The surface this binder covers is a stretch of helix, flanked by loop residues, on a glutathione S-transferase family protein from Pseudomonadota. Small alanines lie along it, with longer, often charged side chains around them. Everything said here about structure and binding comes from computation, not measurement.

The target sequence is: MFVVYGKPTSINVRKVLWLCTELDLPLKHEPAPLPDLLATLNPNRQVPVLRDGDFVLWESNSICRYLATRQGRVDLLPTTAKDRAKVEQWMDWQASDLNSAWRQVFMARVRHHPDFADDARAEASLAHWNSLMRVLDTQLAASNAYVTGTAFSLADIVLGLSTQRWRSTPGNKPTLTHVDAWFERLRPRPGFAEHVDNGVA

Our starting design, a three-helix minibinder of 73 residues, is: RRYTPRQRRRGFEAFRRFFEENPEKELAFFEKFYERLYASGSDGSSDEEFVRIFFEVFAEFDKGFSPRDFRPR

Structure prediction before any mutation:
């Protein structure tokens, strides 16, 4: 039995929840682990955390790779070196460059955190985030379906969550037609309405 | 230099307009901006220094923009 720990407002938790639905994988979702328990499961005290029996794993993109591999889903995470590298390239970019860009504006305008209140830093953060979303838009123009090509993969899951947050965060955003078309292509997938485009930023 | 809230808004509006017309240059702007911001102080600049560096780097991309035109009167 799989257990997923973490609040459902975290886009990193929602990646794992959406993937579990894509895999038709039964799980127990523990949204509010006590801080002492979380500390024993993850040295960084962050969510999501996955339990698979005695196996404990943290880092949302690693959890996604683990689940796809364990379930034999070579369509979501290919086994050939080149195809796998392309999926992982976008997953790593999502977790690094993209996450770094949105933190300031998201904390300011969605969480209303007083330490992030400066509007100029929020504007710079949003502009940077927009520039990275243009990188994604250009890729989707070239691939003409999903992030890495004609097939849906883990790259679409992690970037789908990031895109939902981008769309939901207040501010001046460019129209990105290929991102928009791709996001609509994701919409009928199982779990998308529940875990991705659910009204939560 | 300190910018008023109006000057900050106008500067960011000019920034947004320029890169809507020149989207291929925007990543280069952010690479240069963060490099310069980091060099000015690794623990973070004051909010005023952040904005000053932002507009100074922007002026290197848009010849029509002057960060000095936003000085308080």
């Amino acid at each position: 039995m799989f257990v997923v720990y973490g609040k459902p407002t975290s886009i990193n938790v929602r990646k794992v929840l959406w993937l579990c639905t894509e895999l038709d994988l039964p799980l127990k979702h523990e949204p509010a682990p006590l801080p002492d328990l979380l500390a024993t499961l993850n040295p960084n005290r962050q969510v999501p955390v996955l339990r698979d029996g005695d196996f404990v794993l943290w880092e949302s993109n690693s959890i996604c790779r683990y689940l796809a591999t364990r379930q034999g889903r070579v369509d979501l995470l290919p086994t050939t070196a080149k195809d796998r590298a392309k999926v992982e390239q976008w997953m790593d970019w999502q977790a690094s460059d993209l996450n770094s860009a949105w933190r300031q504006v998201f904390m300011a305008r969605v969480r209303h955190h007083p330490d992030f209140a400066d509007d100029a830093r929020a504007e710079a953060s949003l502009a940077h985030w927009n520039s990275l979303m243009r990188v994604l838009d250009t890729q989707l123009a070239a691939s003409n379906a999903y992030v890495t090509g004609t097939a849906f993969s883990l790259a679409d899951i992690v970037l789908g969550l990031s895109t939902q947050r981008w769309r939901s965060t207040p501010g001046n955003k460019p129209t990105l037609t290929h991102v928009d078309a791709w996001f609509e292509r994701l919409r009928p997938r199982p779990g998308f309405a529940e875990h991705v485009d659910n009204g939560v930023a | 230099r300190r910018y008023t809230p109006r000057q900050r808004r106008r500067g960011f509006e000019a920034f947004r307009r320029f890169f809507e017309e020149n989207p291929e240059k925007e990543l280069a702007f952010f690479e240069k901006f963060y490099e310069r911001l980091y060099a000015s102080g690794s623990d973070g600049s004051s909010d005023e220094e952040f904005v000053r560096i932002f507009f100074e780097v922007f002026a290197e991309f848009d010849k029509g923009f002057s960060p000095r035109d936003f000085r308080p009167r």

At the outset, binder Phe12, Phe15, Phe30, Phe50 and Phe54 cover target Ala120, Ala124 and Ala127 between them. Binder Arg8, Glu26 and Asp47 form salt bridges with target Asp118, Arg134 and Arg121, respectively. Each step is compared with the parent sequence, meaning the best design so far.

We begin with glutamate in place of Ser45, in a binder loop. The bottom line is poorer predicted binding. Both side chains only graze target Arg121, so the new negative charge finds no salt bridge. The contacts do not explain the decline.

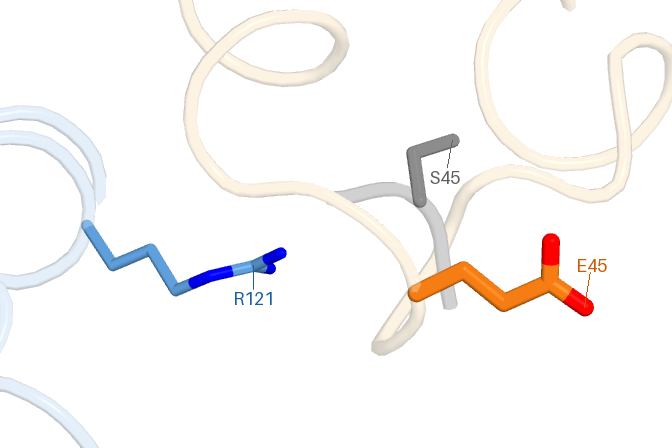
Glutamate in place of Ser45 near target Arg121, with the old side chain gray, the new one orange and target residues blue. Here and below, any dashes link polar atoms that lie close in one sampled model; the text counts only contacts that most of the models share.

Next come leucine in place of Phe30, on helix 2, and serine in place of Asp47, on helix 3. Engagement with the target likely fades sharply. The ring lay against target Ala127 and His128, and the aspartate paired with Arg121, despite the like charge of nearby Asp118. The variant has no reliable placement, and either substitution could be responsible.

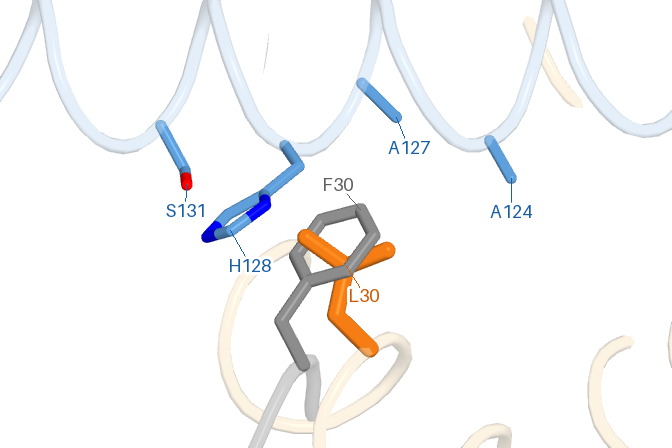
Leucine in place of Phe30, with target Ala124, Ala127, His128 and Ser131.

Now take phenylalanine in place of Glu26, on helix 2, with leucine in place of Phe50, on helix 3. Predicted affinity is greatly reduced. A salt bridge to target Arg134 and a ring against Arg121 and Ala124 are removed together, and no convincing complex emerges.

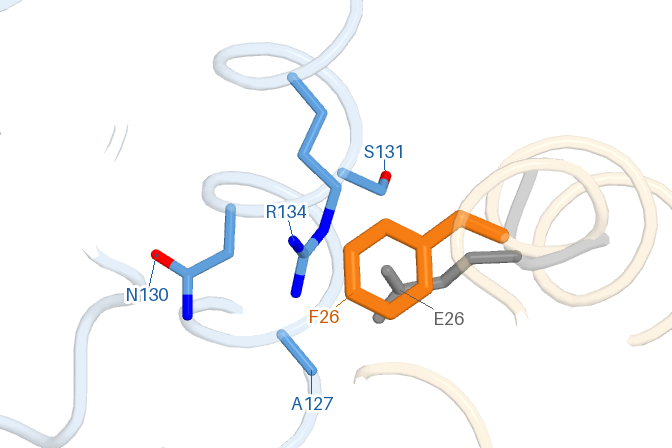
Phenylalanine in place of Glu26, laid onto the earlier design's pose, with target Ala127, Asn130, Ser131 and Arg134.

With phenylalanine in place of Arg16, on helix 1, the variant behaves as an improved binder in the model. Arginine rested against target Asn172 alone, while the ring also reaches Lys173 and Pro174. It probably suits the nonpolar proline and the lysine's carbon chain, and it brings no positive charge near that lysine. This becomes the parent sequence.

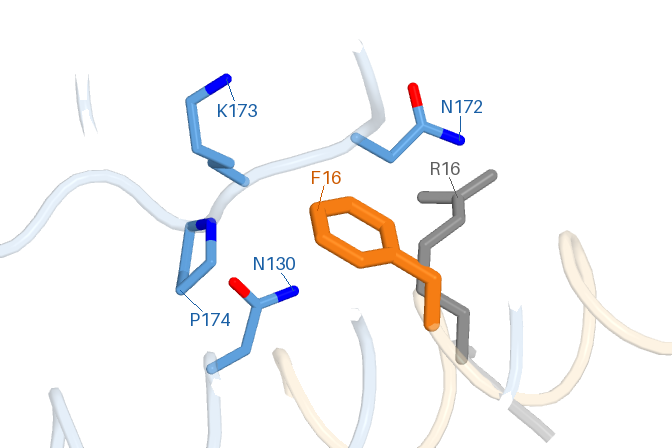
Phenylalanine in place of Arg16, with target Asn130, Asn172, Lys173 and Pro174.

Tyrosine in place of both Glu13, on helix 1, and Leu27, on helix 2, is a predicted loss for binding. Either residue at position 13 merely brushes target Asn172. Leu27 sat against Ser131 and Val135, whereas Tyr27 holds no lasting contact. That lost packing is a plausible cause, though it is not tested separately.

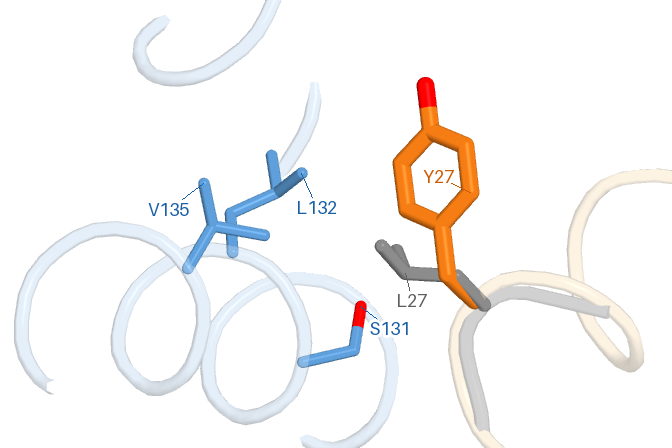
Tyrosine in place of Leu27, with target Ser131, Leu132 and Val135.

The next step puts leucine in place of Phe12, on helix 1, and glycine in place of Tyr34, on helix 2. The upshot is far poorer predicted binding. Phe12 covered target Ala120, Glu123 and Ala124, while Tyr34 leaned on His128 and hydrogen-bonded to it. Glycine may also loosen the helix, and the variant's position on the target becomes uncertain.

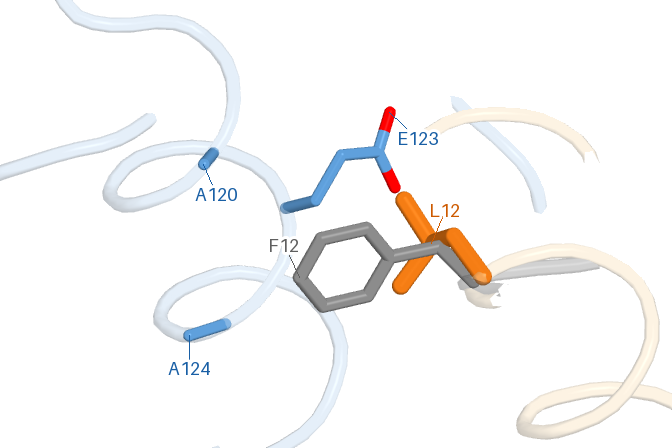
Leucine in place of Phe12, laid onto the earlier design's pose, with target Ala120, Glu123 and Ala124.

With arginine in place of Glu26, engagement likely remains steady. The contact with target Ser131 and the salt bridge to Arg134 disappear, however, and the binder sits differently, with Arg26 just reaching target Pro31. This tells us little about the bridge's worth in the original arrangement, and we keep glutamate.

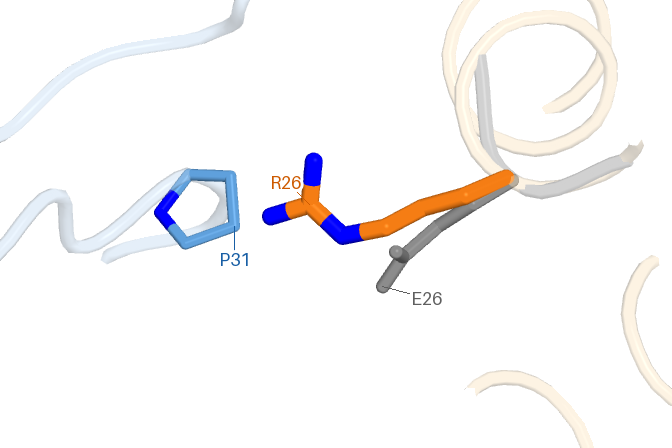
Arginine in place of Glu26 near target Pro31, with the old binder laid onto the new pose.

After asparagine in place of Phe15, on helix 1, computed affinity is about unchanged. The ring rested on target Ala127, which asparagine hardly reaches, and binder Arg8 also loses a contact with Ala120. This ring appears dispensable, although the parent sequence stays as it is.

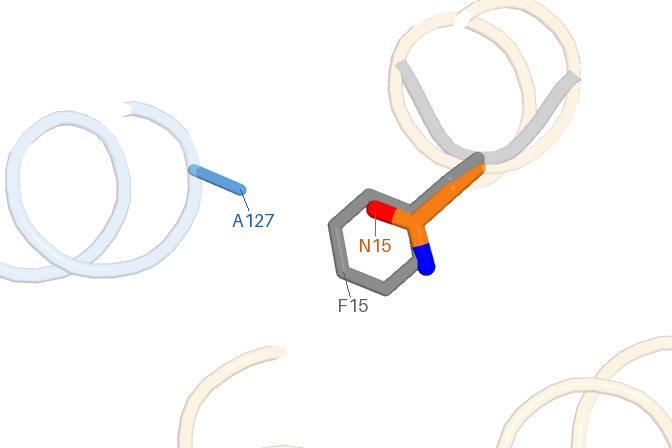
Asparagine in place of Phe15, with target Ala127.

With valine in place of Phe12, the variant is modelled as a severely compromised binder. No dependable complex remains, and this time a single substitution is responsible. Alanines leave room for a broad side chain to lie close to the helix, and valine is probably too small to span target Ala120, Glu123 and Ala124.

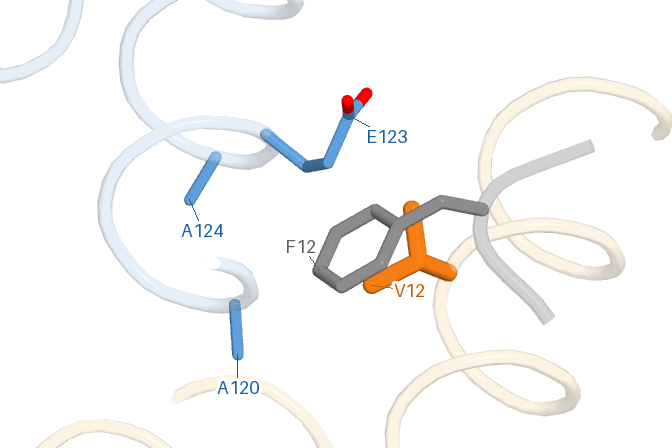
Valine in place of Phe12, with target Ala120, Glu123 and Ala124.

Tryptophan in place of Ser46, in the binder loop, is a large predicted loss. Serine only skimmed target Arg121, yet the variant has no trustworthy placement. The bulky indole may crowd the interface or distort the loop, but the contacts cannot tell us.

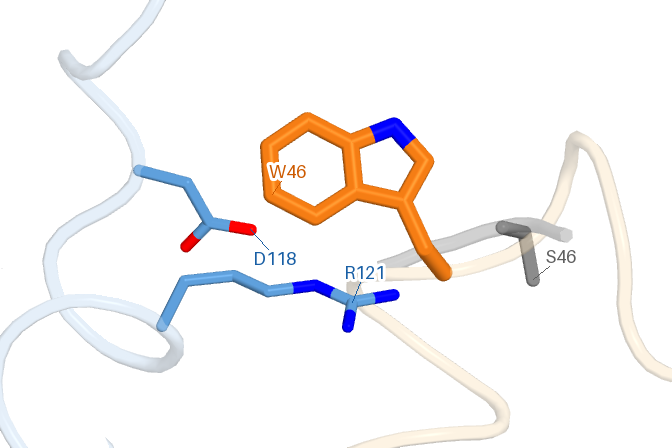
Tryptophan in place of Ser46, with target Asp118 and Arg121.

For histidine in place of Ser45, the bottom line is that predicted binding is essentially unaffected. In the current parent sequence, this position hydrogen-bonds to target Arg121 through its backbone, and histidine preserves that bond. Serine stays.

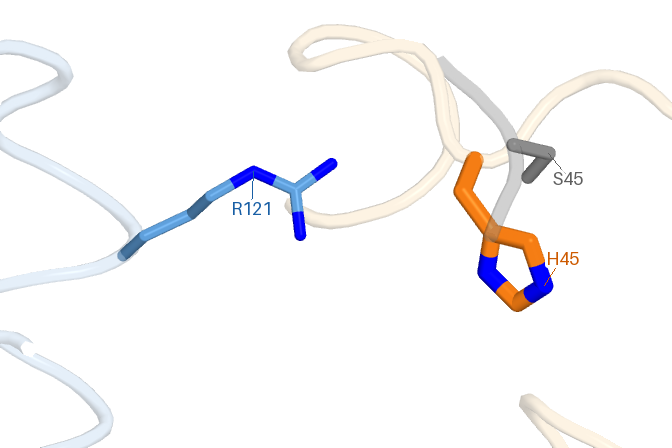
Histidine in place of Ser45, with target Arg121.

With serine in place of Phe30, engagement likely falls away steeply. The ring spanned target Ala127, His128 and Ser131, and without it the model cannot settle on a complex. A small polar side chain presumably leaves that patch uncovered. The leucine variant may have suffered from losing the ring too, though it carried another substitution.

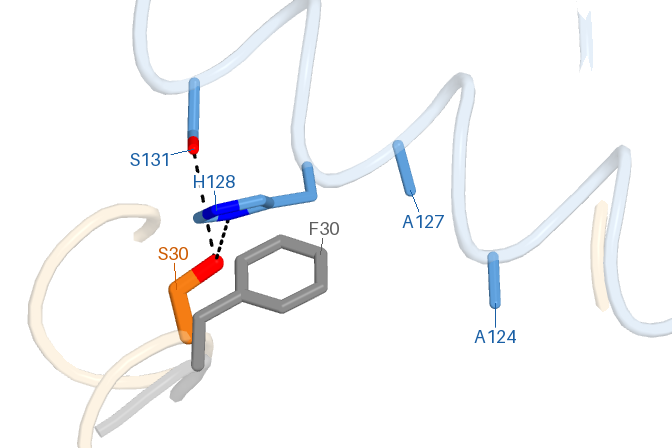
Serine in place of Phe30, with target Ala124, Ala127, His128 and Ser131.

Now consider glycine in place of Ser42 and serine in place of Asp43, both in the loop. Predicted affinity improves. Asp43 had only a glancing contact with target Arg121, Ser42 had no stable one, and neither new residue holds on to the target. The contacts leave the gain unexplained, and both substitutions enter the parent sequence.

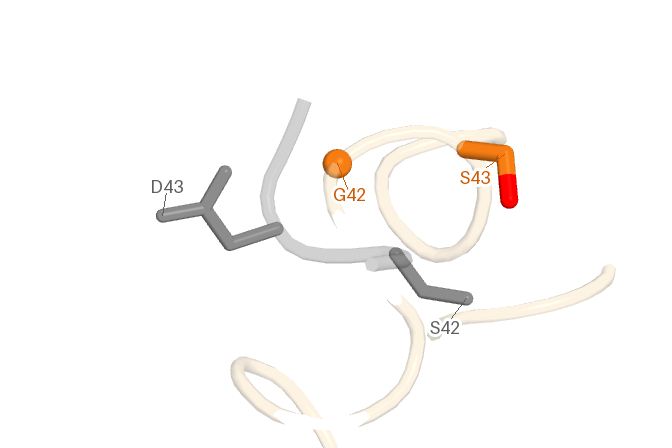
Glycine in place of Ser42 and serine in place of Asp43, with the old binder laid onto the new pose and no target residue close enough to draw.

With serine in place of Tyr34, the variant is modelled as roughly equivalent to the parent sequence. Packing against target His128 goes, as does the contact of binder Leu27 with Ser131. A ring here seems optional, but we retain tyrosine.

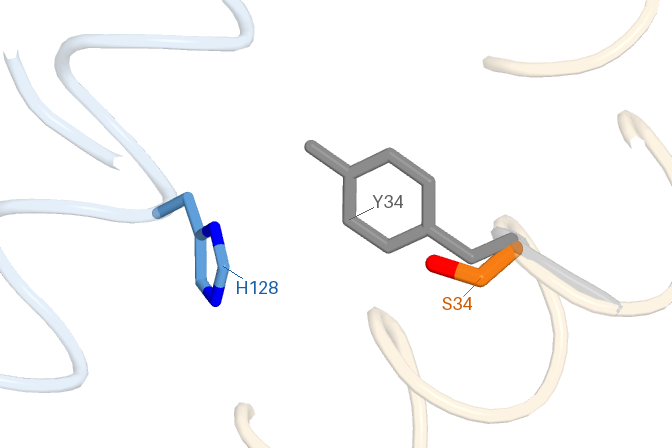
Serine in place of Tyr34, with target His128.

Phenylalanine in place of Tyr34 is a predicted gain for binding. Both rings lie against target His128, and the tyrosine shows no hydrogen bond to it in this parent sequence. Perhaps an unpaired hydroxyl offsets the benefit of the ring, which would also fit the neutral serine result. Phenylalanine is carried forward.

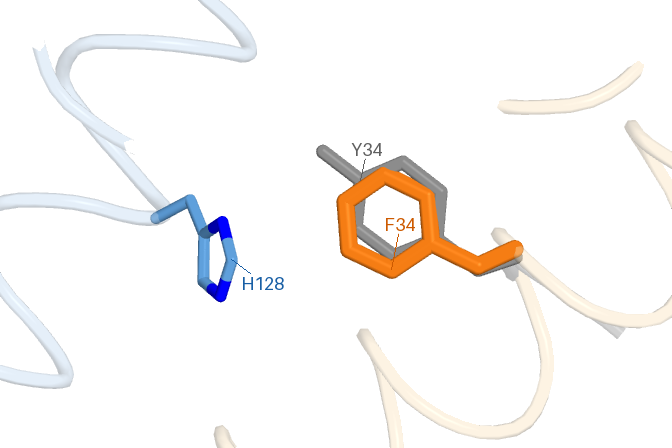
Phenylalanine in place of Tyr34, with target His128.

For leucine in place of Phe12 together with glutamine in place of Glu26, the verdict is much poorer predicted binding. The ring over target Ala120, Glu123 and Ala124 goes, along with the charge that paired with Arg134, and no credible complex results. The valine result casts suspicion on position 12, but glutamine may contribute.

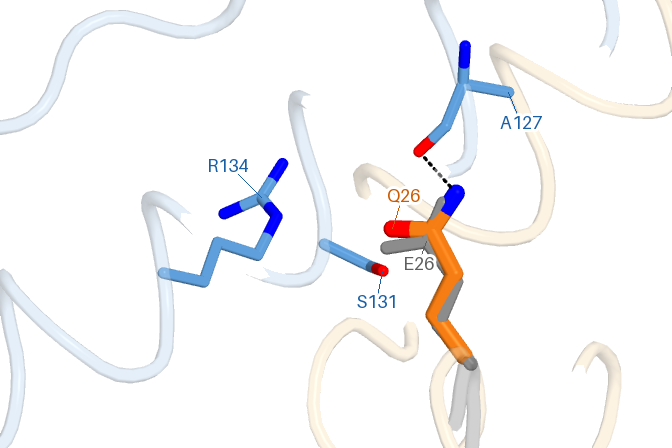
Glutamine in place of Glu26, with target Ala127, Ser131 and Arg134.

With glutamine in place of Ser45, engagement likely holds steady. The backbone hydrogen bond to target Arg121 persists, as it did with histidine, and serine again stays. Still, the earlier glutamate result warns that not every side chain is equivalent here.

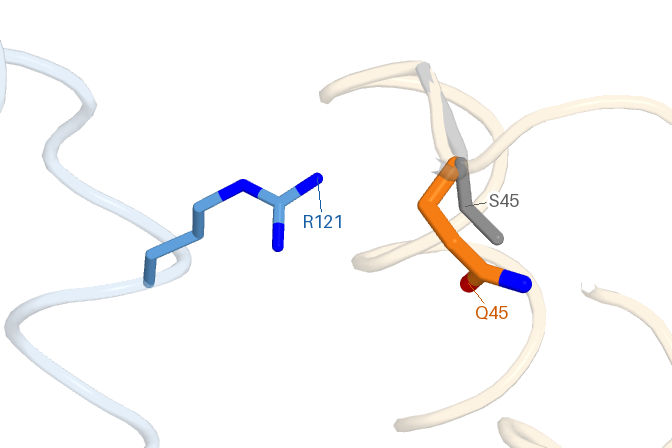
Glutamine in place of Ser45, with target Arg121.

After lysine in place of Arg8 and glutamine in place of Phe15, both on helix 1, predicted affinity is improved. Lysine gives up the salt bridge to target Asp118 and only grazes Ala120, while glutamine scarcely meets Ala127, where the ring once rested. These lighter contacts do not explain the gain, and neither substitution can take sole credit. Both are kept.

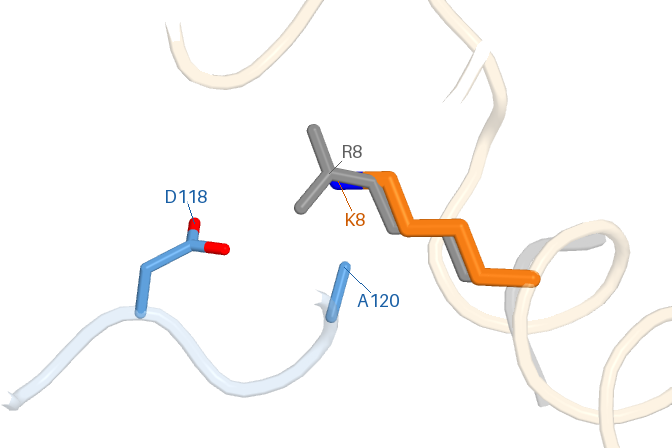
Lysine in place of Arg8, with target Asp118 and Ala120.

That makes this the best design overall: RRYTPRQKRRGFEAQFRFFEENPEKELAFFEKFFERLYASGGSGSSDEEFVRIFFEVFAEFDKGFSPRDFRPR

It carries Lys8, Gln15, Phe16, Phe34, Gly42 and Ser43. Its interface is modelled with confidence, and it is predicted to bind far better than the starting design.

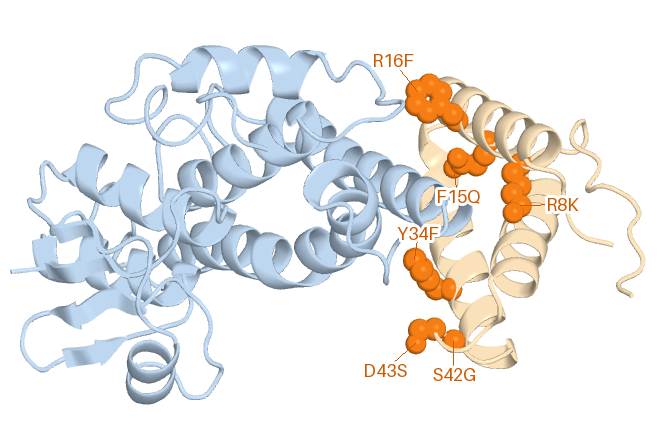
The whole final complex, with the target pale blue, the binder pale orange and side chains that differ from the start as orange spheres.

So what does this target want from a binder? The predictions favor broad aromatic side chains over its alanine-rich helix, most clearly at binder positions 12 and 30. They also favor phenylalanine at 16, against target Asn172, Lys173 and Pro174, and at 34, against His128.

The favored design also keeps binder Phe50, Val51 and Phe54 over the target's alanines, Pro23 against Arg134 and Leu27 against Val135. Binder Glu26 and Asp47 pair with target Arg134 and Arg121. The individual worth of these contacts remains unsettled.

Position 15 tolerates a polar amide, and the salt bridge from position 8 appears expendable. The predictions argue against shrinking Phe12 or Phe30, and against glutamate at 45 or tryptophan at 46, where the binder's loop passes target Arg121.